User: A binder for mouse mitochondrial acyl carrier protein faces a largely helical site where greasy side chains lie among charged ones, many of them acidic. How does a nanobody cover such a surface without stranding charges away from water?

The target is: SDAPPLTLDGIKDRVLYVLKLYDKIDPEKLSVNSHFMKDLGLDSLDQVEIIMAMEDEFGFEIPDIDAEKLMCPQEIVDYIADKKDVYE

The starting nanobody is: QVQLVETGGGLVQPGGSLRLSCTASGFTLSDYDNRWVRQAPGKGLEWLSGINASGRVTTYADSVKGRFTISRDNAKNTLYLQMNSLQPDDTAVYFCAATVPISLLRRYRGAKSSYWGQGTQVTVSS

Structure prediction before any mutation:
Amino acid sequence: SDAPPLTLDGIKDRVLYVLKLYDKIDPEKLSVNSHFMKDLGLDSLDQVEIIMAMEDEFGFEIPDIDAEKLMCPQEIVDYIADKKDVYE
Amino acid sequence: QVQLVETGGGLVQPGGSLRLSCTASGFTLSDYDNRWVRQAPGKGLEWLSGINASGRVTTYADSVKGRFTISRDNAKNTLYLQMNSLQPDDTAVYFCAATVPISLLRRYRGAKSSYWGQGTQVTVSS
């Protein structure tokens, strides 16, 4: 579409980039496995804001039933990769 | 009319420096998170650096940390990227972008949440 071909590394970089600028996340605590609530101190409304940011970044909607299961950057990366048929 | 325009690209020898500028028209750059990304020939987009709307947080990709510096002049509505110690691997088209801060996305539902420039070419070659 309007972006270069997606790769797994590219998805991960974009997910982490979006999160690094979120005012409520300390960038020094952020890793692909950092749990939004347990490790980063966020609440469920913050998680919803994060999902909205990912929908905007990647250009598609994430149904609520799927979104509520995404609690760390790696889970978001895996979800997007699966939905965009990215294997490498 | 809303746009971002990058300038300052060009040809430079290895070890050299360039300063990129990104000027916004039609909107206030500091109402948004800002970032620099690049695209090398045949590769995907690589995130380089970001500064949040307030200017309080700046971040850098490991590949450019210590060599590149992001800054913003709110009076000139312009984002900058100072690039030092350039190497051939830094050859790419460089883009700036402005994105609605995550904490404000609910307010911007149904509206355009990001703006991108058209890019400026940086070539590092001896």

Model: Each candidate probes that problem with one replacement in the running best. All structures and binding outcomes here are computed predictions rather than measurements. Numbering is sequential along each chain, without an antibody scheme.

User: With Arg35Phe, is binding tightened or loosened?

Model: Loosened, by the look of the prediction. In CDR1, Arg35 forms a salt bridge with target Glu57 and lies against target Tyr17, hydrogen bonding to it. Phenylalanine offers neither charge nor hydrogen bonding, which may be why this candidate cannot be placed reliably on the target. The starting design remains the running best.

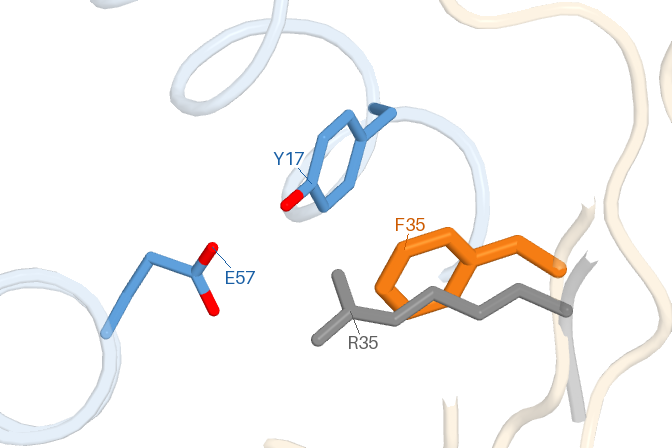
Arg35Phe beside target Tyr17 and Glu57, with the old side chain gray, the new one orange and target residues blue. Dashes in these pictures mark polar contacts in a single prediction; the text follows the consensus of the predictions, so the two can differ.

User: After Val100Pro, does binding go down?

Model: Yes, predicted binding goes down. Val100 in CDR3 has no lasting contact with the target, and the proline version finds no dependable binding position, so contacts do not explain the loss. Proline may distort the loop by restricting its backbone. Valine stays.

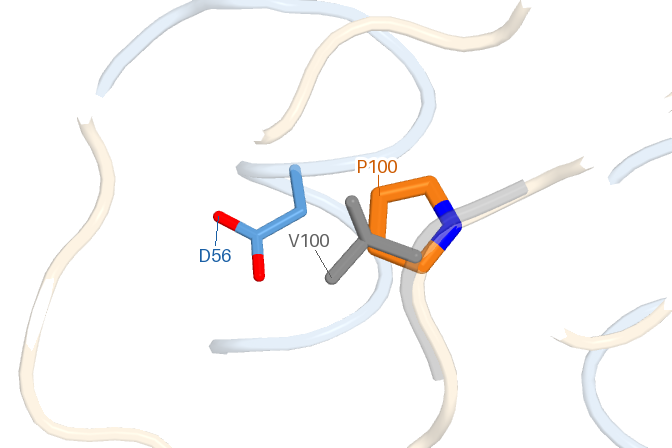
Val100Pro near target Asp56, with the old binder laid onto the new pose.

User: Is Thr59Tyr harmful or helpful?

Model: Very helpful, according to the prediction. Thr59 in CDR2 rests against target Lys20 and Pro27, whereas tyrosine lies against target Tyr17 and Leu21. Binder Arg35 also gains contact with target Leu21, and framework Trp47 with target Arg14. The broad ring probably covers this hydrophobic stretch of helix better than threonine can. Tyr59 is carried forward.

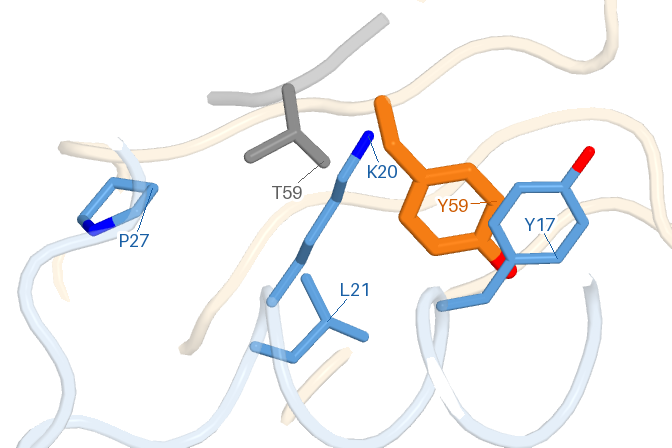
Thr59Tyr with target Tyr17, Lys20, Leu21 and Pro27.

User: True or false: Ser103Gly would cost the binder some of its binding.

Model: False; it is predicted to gain binding. Ser103 in CDR3 only grazes the target, while glycine makes a backbone hydrogen bond to target Glu49. In CDR2, Asn52 and Ser54 gain hydrogen bonds to target Asp23, and Asn52 also bonds to the backbone of target Leu21. Removing the side chain may let both loops settle closer. Gly103 joins the running best.

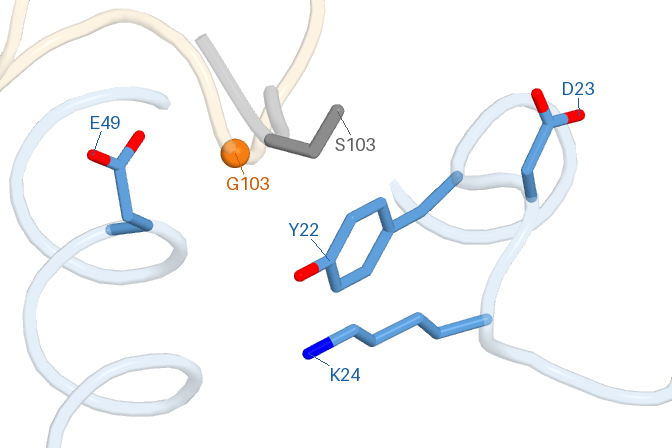
Ser103Gly with target Tyr22, Asp23, Lys24 and Glu49.

User: What would you expect Arg106Tyr to do to binding strength, if anything?

Model: Probably nothing, as modelled. Arg106 in CDR3 touches target Leu45, Glu49 and Met52 and forms a salt bridge with that glutamate. Tyrosine loses the bridge but retains the Met52 contact and the backbone hydrogen bond to Glu49. Those retained interactions may matter more here than the charge. With no clear gain, Arg106 stays.

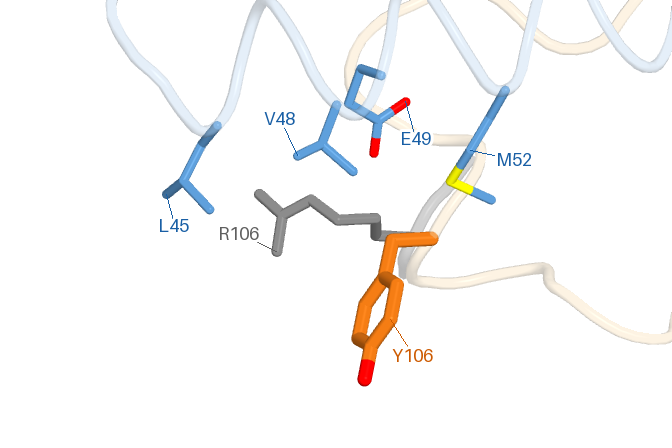
Arg106Tyr with target Leu45, Val48, Glu49 and Met52.

User: Which direction does binding move with Ile102Phe?

Model: Sharply downward, in the prediction. Ile102 in CDR3 nestles among target Val18, Tyr22, Glu49, Ile50 and Ala53, and with phenylalanine no trustworthy arrangement of the complex emerges. Both side chains are hydrophobic, so shape is the likely problem: a rigid ring may be too large for this mostly nonpolar recess. Ile102 is kept.

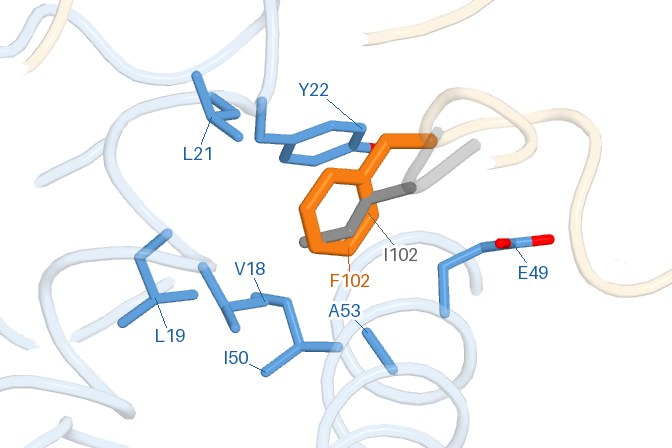
Ile102Phe among target Val18, Tyr22, Glu49, Ile50 and Ala53.

User: Does Tyr59Ile tighten or loosen binding?

Model: It loosens it, going by the model. Isoleucine still reaches target Tyr17 and Leu21 and adds Lys20. Binder Trp47, however, loses target Arg14 while gaining a hydrogen bond to target Tyr17. The contacts alone do not settle why this is worse, though a branched side chain may fit the surface less well than a flat ring. Tyr59 stays.

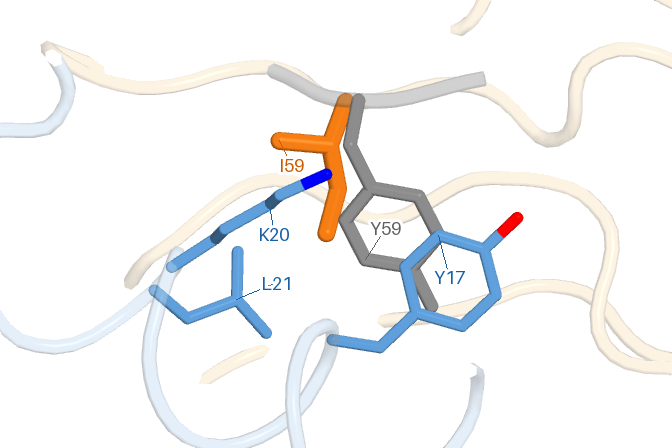
Tyr59Ile with target Tyr17, Lys20 and Leu21.

User: Does binding fall after Tyr59Gly?

Model: Yes, computed binding falls a long way. Glycine gives up the tyrosine's contacts with target Tyr17 and Leu21 and holds on to nothing in their place. Binder Trp47 also loses target Arg14, and binder Ile102 loses target Val18. New contacts elsewhere apparently cannot make up for the missing ring, and the running best is unchanged.

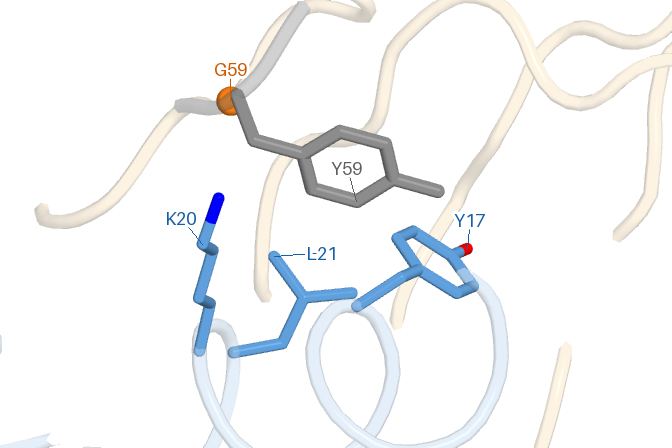
Tyr59Gly with target Tyr17, Lys20 and Leu21.

User: Is Asp33Val a harmful replacement or a helpful one?

Model: Very harmful, the prediction suggests. Asp33 in CDR1 sits against target Leu21, and with valine the binder has no convincing placement. A hydrophobic residue might seem the natural partner for leucine, so that contact does not explain the result. Aspartate may help organize the binder's own loops, and it is retained.

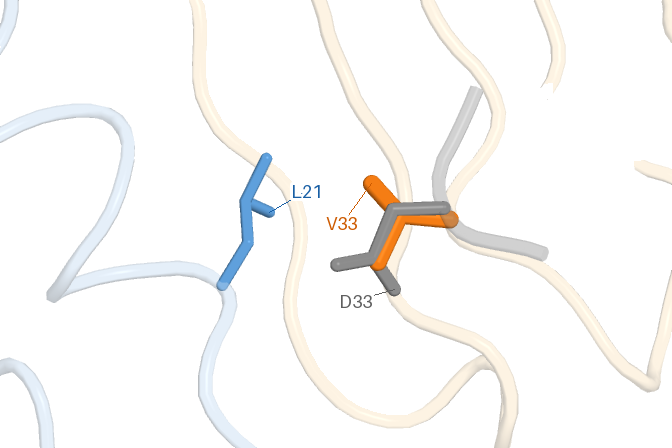
Asp33Val beside target Leu21.

User: True or false: Arg35Thr would sacrifice some binding.

Model: True, much of the predicted binding is lost. In the running best, Arg35 touches target Leu21 and pairs with target Glu57. Threonine instead touches only target Tyr17, and binder Tyr59 loses its hold on target Leu21. A short, neutral side chain presumably lacks both the reach and the charge to engage the glutamate. Arg35 stays.

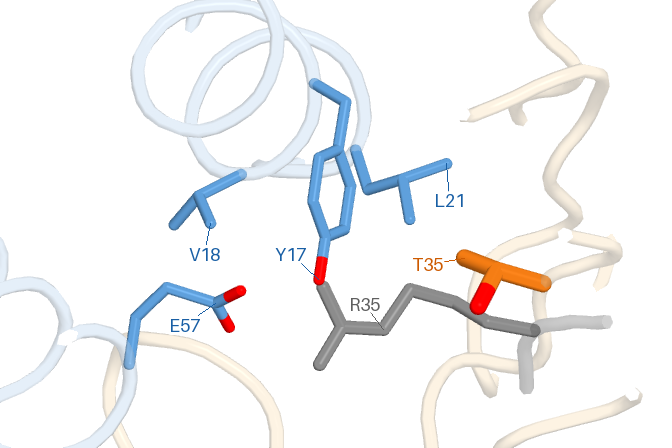
Arg35Thr with target Tyr17, Val18, Leu21 and Glu57.

User: What effect, if any, should I expect from Tyr59Thr?

Model: Expect it to weaken binding. This restores the starting residue, now with Gly103 present. Threonine meets target Lys20 in place of Tyr17 and Leu21. The backbone of binder Ser49 and Gly50 picks up hydrogen bonds to target Tyr17, but these seem a poor exchange for aromatic coverage. The running best keeps tyrosine.

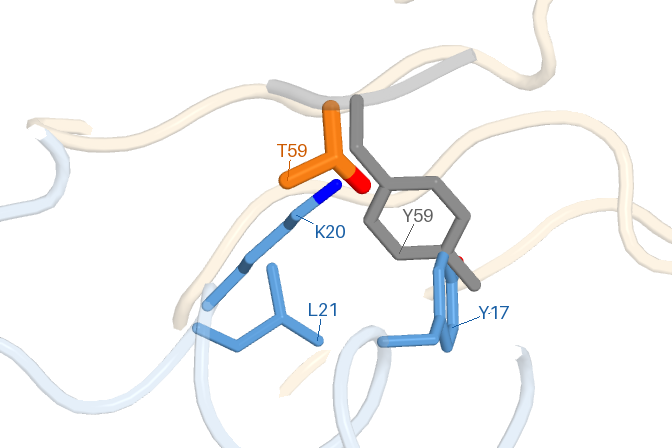
Tyr59Thr with target Tyr17, Lys20 and Leu21.

User: Which way does Gly103Thr move binding?

Model: Downward, as computed. Threonine leans on target Tyr22 and Lys24 but loses glycine's backbone hydrogen bond to target Glu49. The bonds from binder Asn52 to the target's Leu21 backbone and from binder Ser54 to target Asp23 also disappear. Since serine trails glycine too, a side chain here probably obstructs close seating. Gly103 stays.

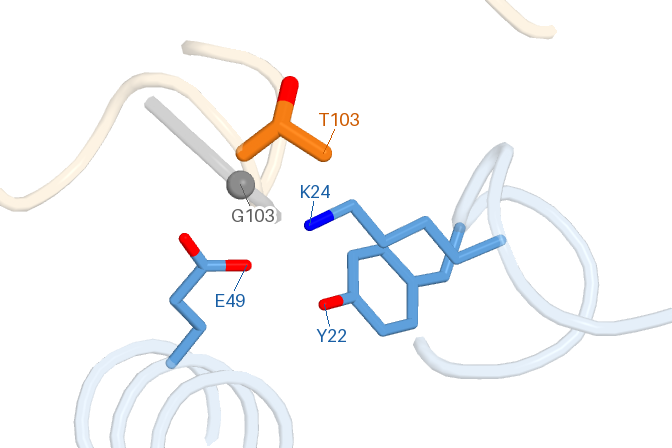
Gly103Thr with target Tyr22, Lys24 and Glu49.

User: With Val57Leu, is binding tighter or looser?

Model: Tighter, by the look of the model. Val57 in CDR2 only brushes target Lys20 and Leu21, while the longer leucine settles against Leu21. Binder Arg56 gains a hydrogen bond to the backbone of target Asp23, and binder Tyr59 now reaches target Lys20. The extra length plausibly closes a gap. Leu57 is carried forward.

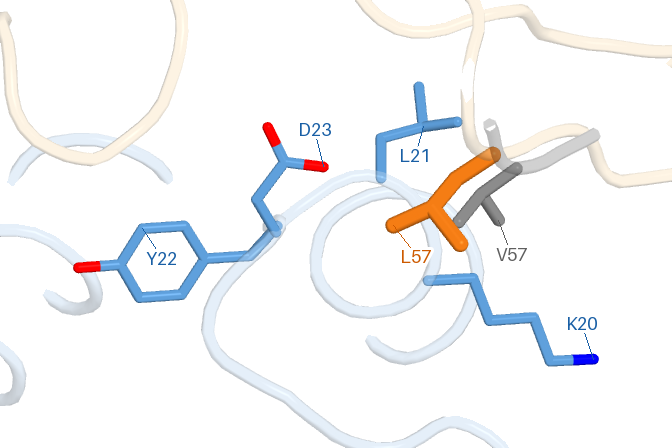
Val57Leu with target Lys20, Leu21, Tyr22 and Asp23.

User: After Leu57Ser, does binding drop?

Model: Yes, it is predicted to drop steeply. Where leucine rests on target Leu21, serine merely skims that residue and its neighbors. Binder Asp33 and Arg35 lose their contacts with the same leucine. A small polar side chain seems unable to maintain the cluster around this hydrophobic spot, so Leu57 remains.

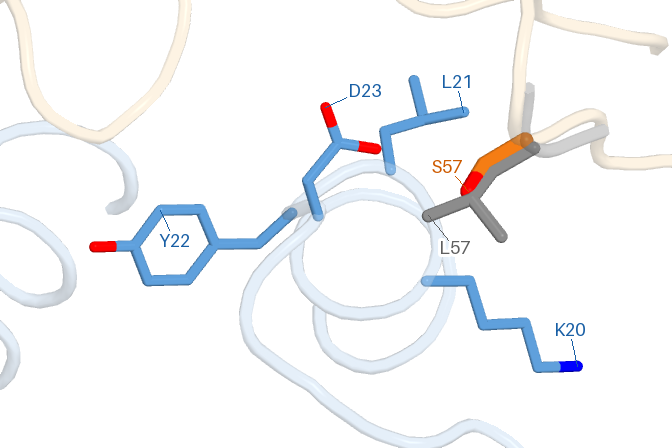
Leu57Ser with target Lys20, Leu21, Tyr22 and Asp23.

User: Does Leu57Ile harm or help?

Model: It harms modelled binding greatly. Isoleucine still contacts target Leu21 and adds Asp23, but binder Arg56 loses its bond to that aspartate's backbone, and binder Arg35 loses target Leu21. These changes only partly explain so large a loss. Isoleucine, like valine, branches next to the backbone, which may suit this position poorly. Leucine is kept.

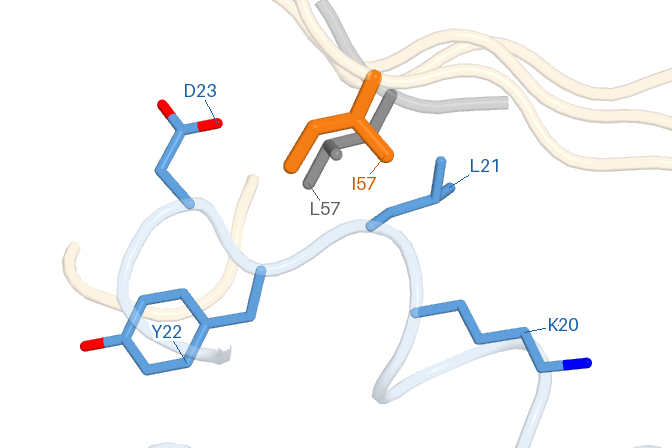
Leu57Ile with target Lys20, Leu21, Tyr22 and Asp23.

User: True or false: Ile51Phe would cost some binding.

Model: False; predicted binding is retained at about the same level. Either side chain at this CDR2 position makes only glancing contact with target Leu21, so the ring probably adds little to the interface. Binder Arg106 gains contact with target Leu45, without evident benefit. The running best keeps Ile51.

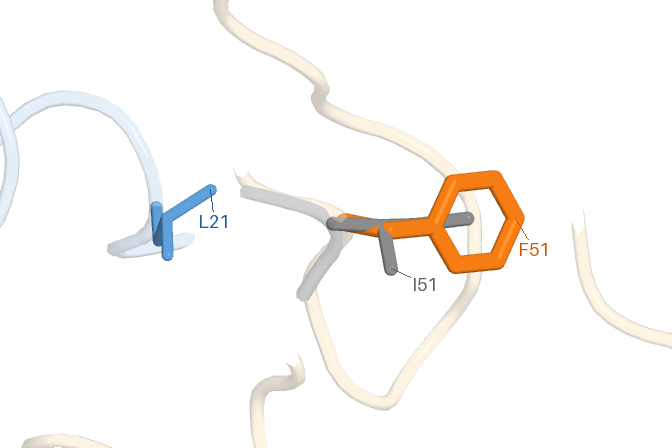
Ile51Phe near target Leu21.

User: What do you expect Arg35Asn to do to the strength of binding?

Model: I expect it to weaken binding severely. Asparagine lies against target Tyr17 and hydrogen bonds to it, but arginine's contact with target Leu21 and salt bridge to target Glu57 are gone. Binder Tyr59 also loses target Leu21. Phenylalanine, threonine and asparagine all fall short here, which suggests a need for length and positive charge. Arg35 stays.

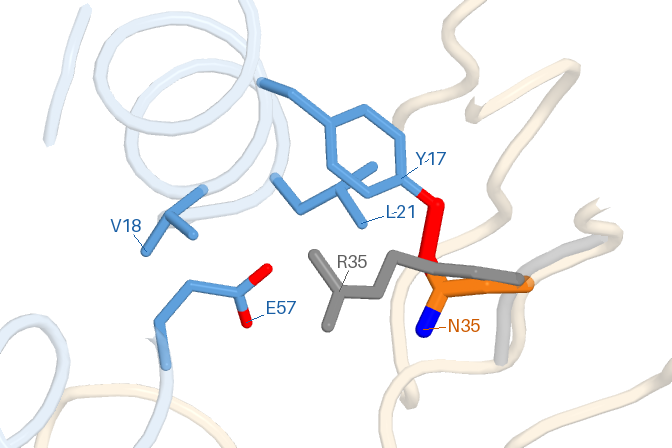
Arg35Asn with target Tyr17, Val18, Leu21 and Glu57.

User: Which design comes out best overall?

Model: The one carrying Thr59Tyr, Ser103Gly and Val57Leu. It is predicted to bind far better than the starting nanobody, and its interface is modelled with confidence.

Its sequence is: QVQLVETGGGLVQPGGSLRLSCTASGFTLSDYDNRWVRQAPGKGLEWLSGINASGRLTYYADSVKGRFTISRDNAKNTLYLQMNSLQPDDTAVYFCAATVPIGLLRRYRGAKSSYWGQGTQVTVSS

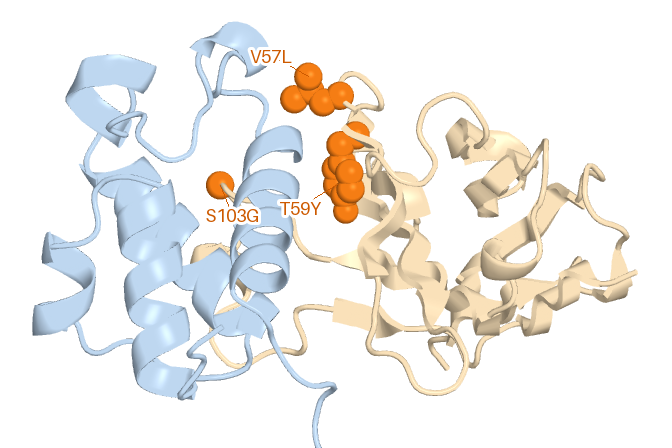
The whole final complex, with the target pale blue, the binder pale orange and the replacements Val57Leu, Thr59Tyr and Ser103Gly as orange spheres.

User: What does this target want from a binder?

Model: The predictions favor closely fitted hydrophobic contacts, bordered by polar partners for the target's acids. In CDR2, they favor an aromatic tyrosine at 59 across target Tyr17, Lys20 and Leu21, and leucine at 57 against that same Leu21. In CDR1, they favor keeping Asp33 and the long, positive Arg35, which reaches target Glu57. Binder Asn52 and Arg56 supply partners for target Asp23, though no candidate tests them directly.

In CDR3, the preference is for aliphatic isoleucine at 102 in the mostly nonpolar recess and glycine at 103, where the binder backbone from 103 through 106 hydrogen bonds to target Glu49. Binder positions 51 and 106 each tolerate an aromatic replacement without clear gain.

The predictions argue against neutral residues at binder position 35, valine at 33, smaller side chains at 59, short or beta-branched ones at 57, proline at 100, a bulky ring at 102 and a side chain at 103. Even among hydrophobic residues, they favor a particular length and shape at each point of close contact.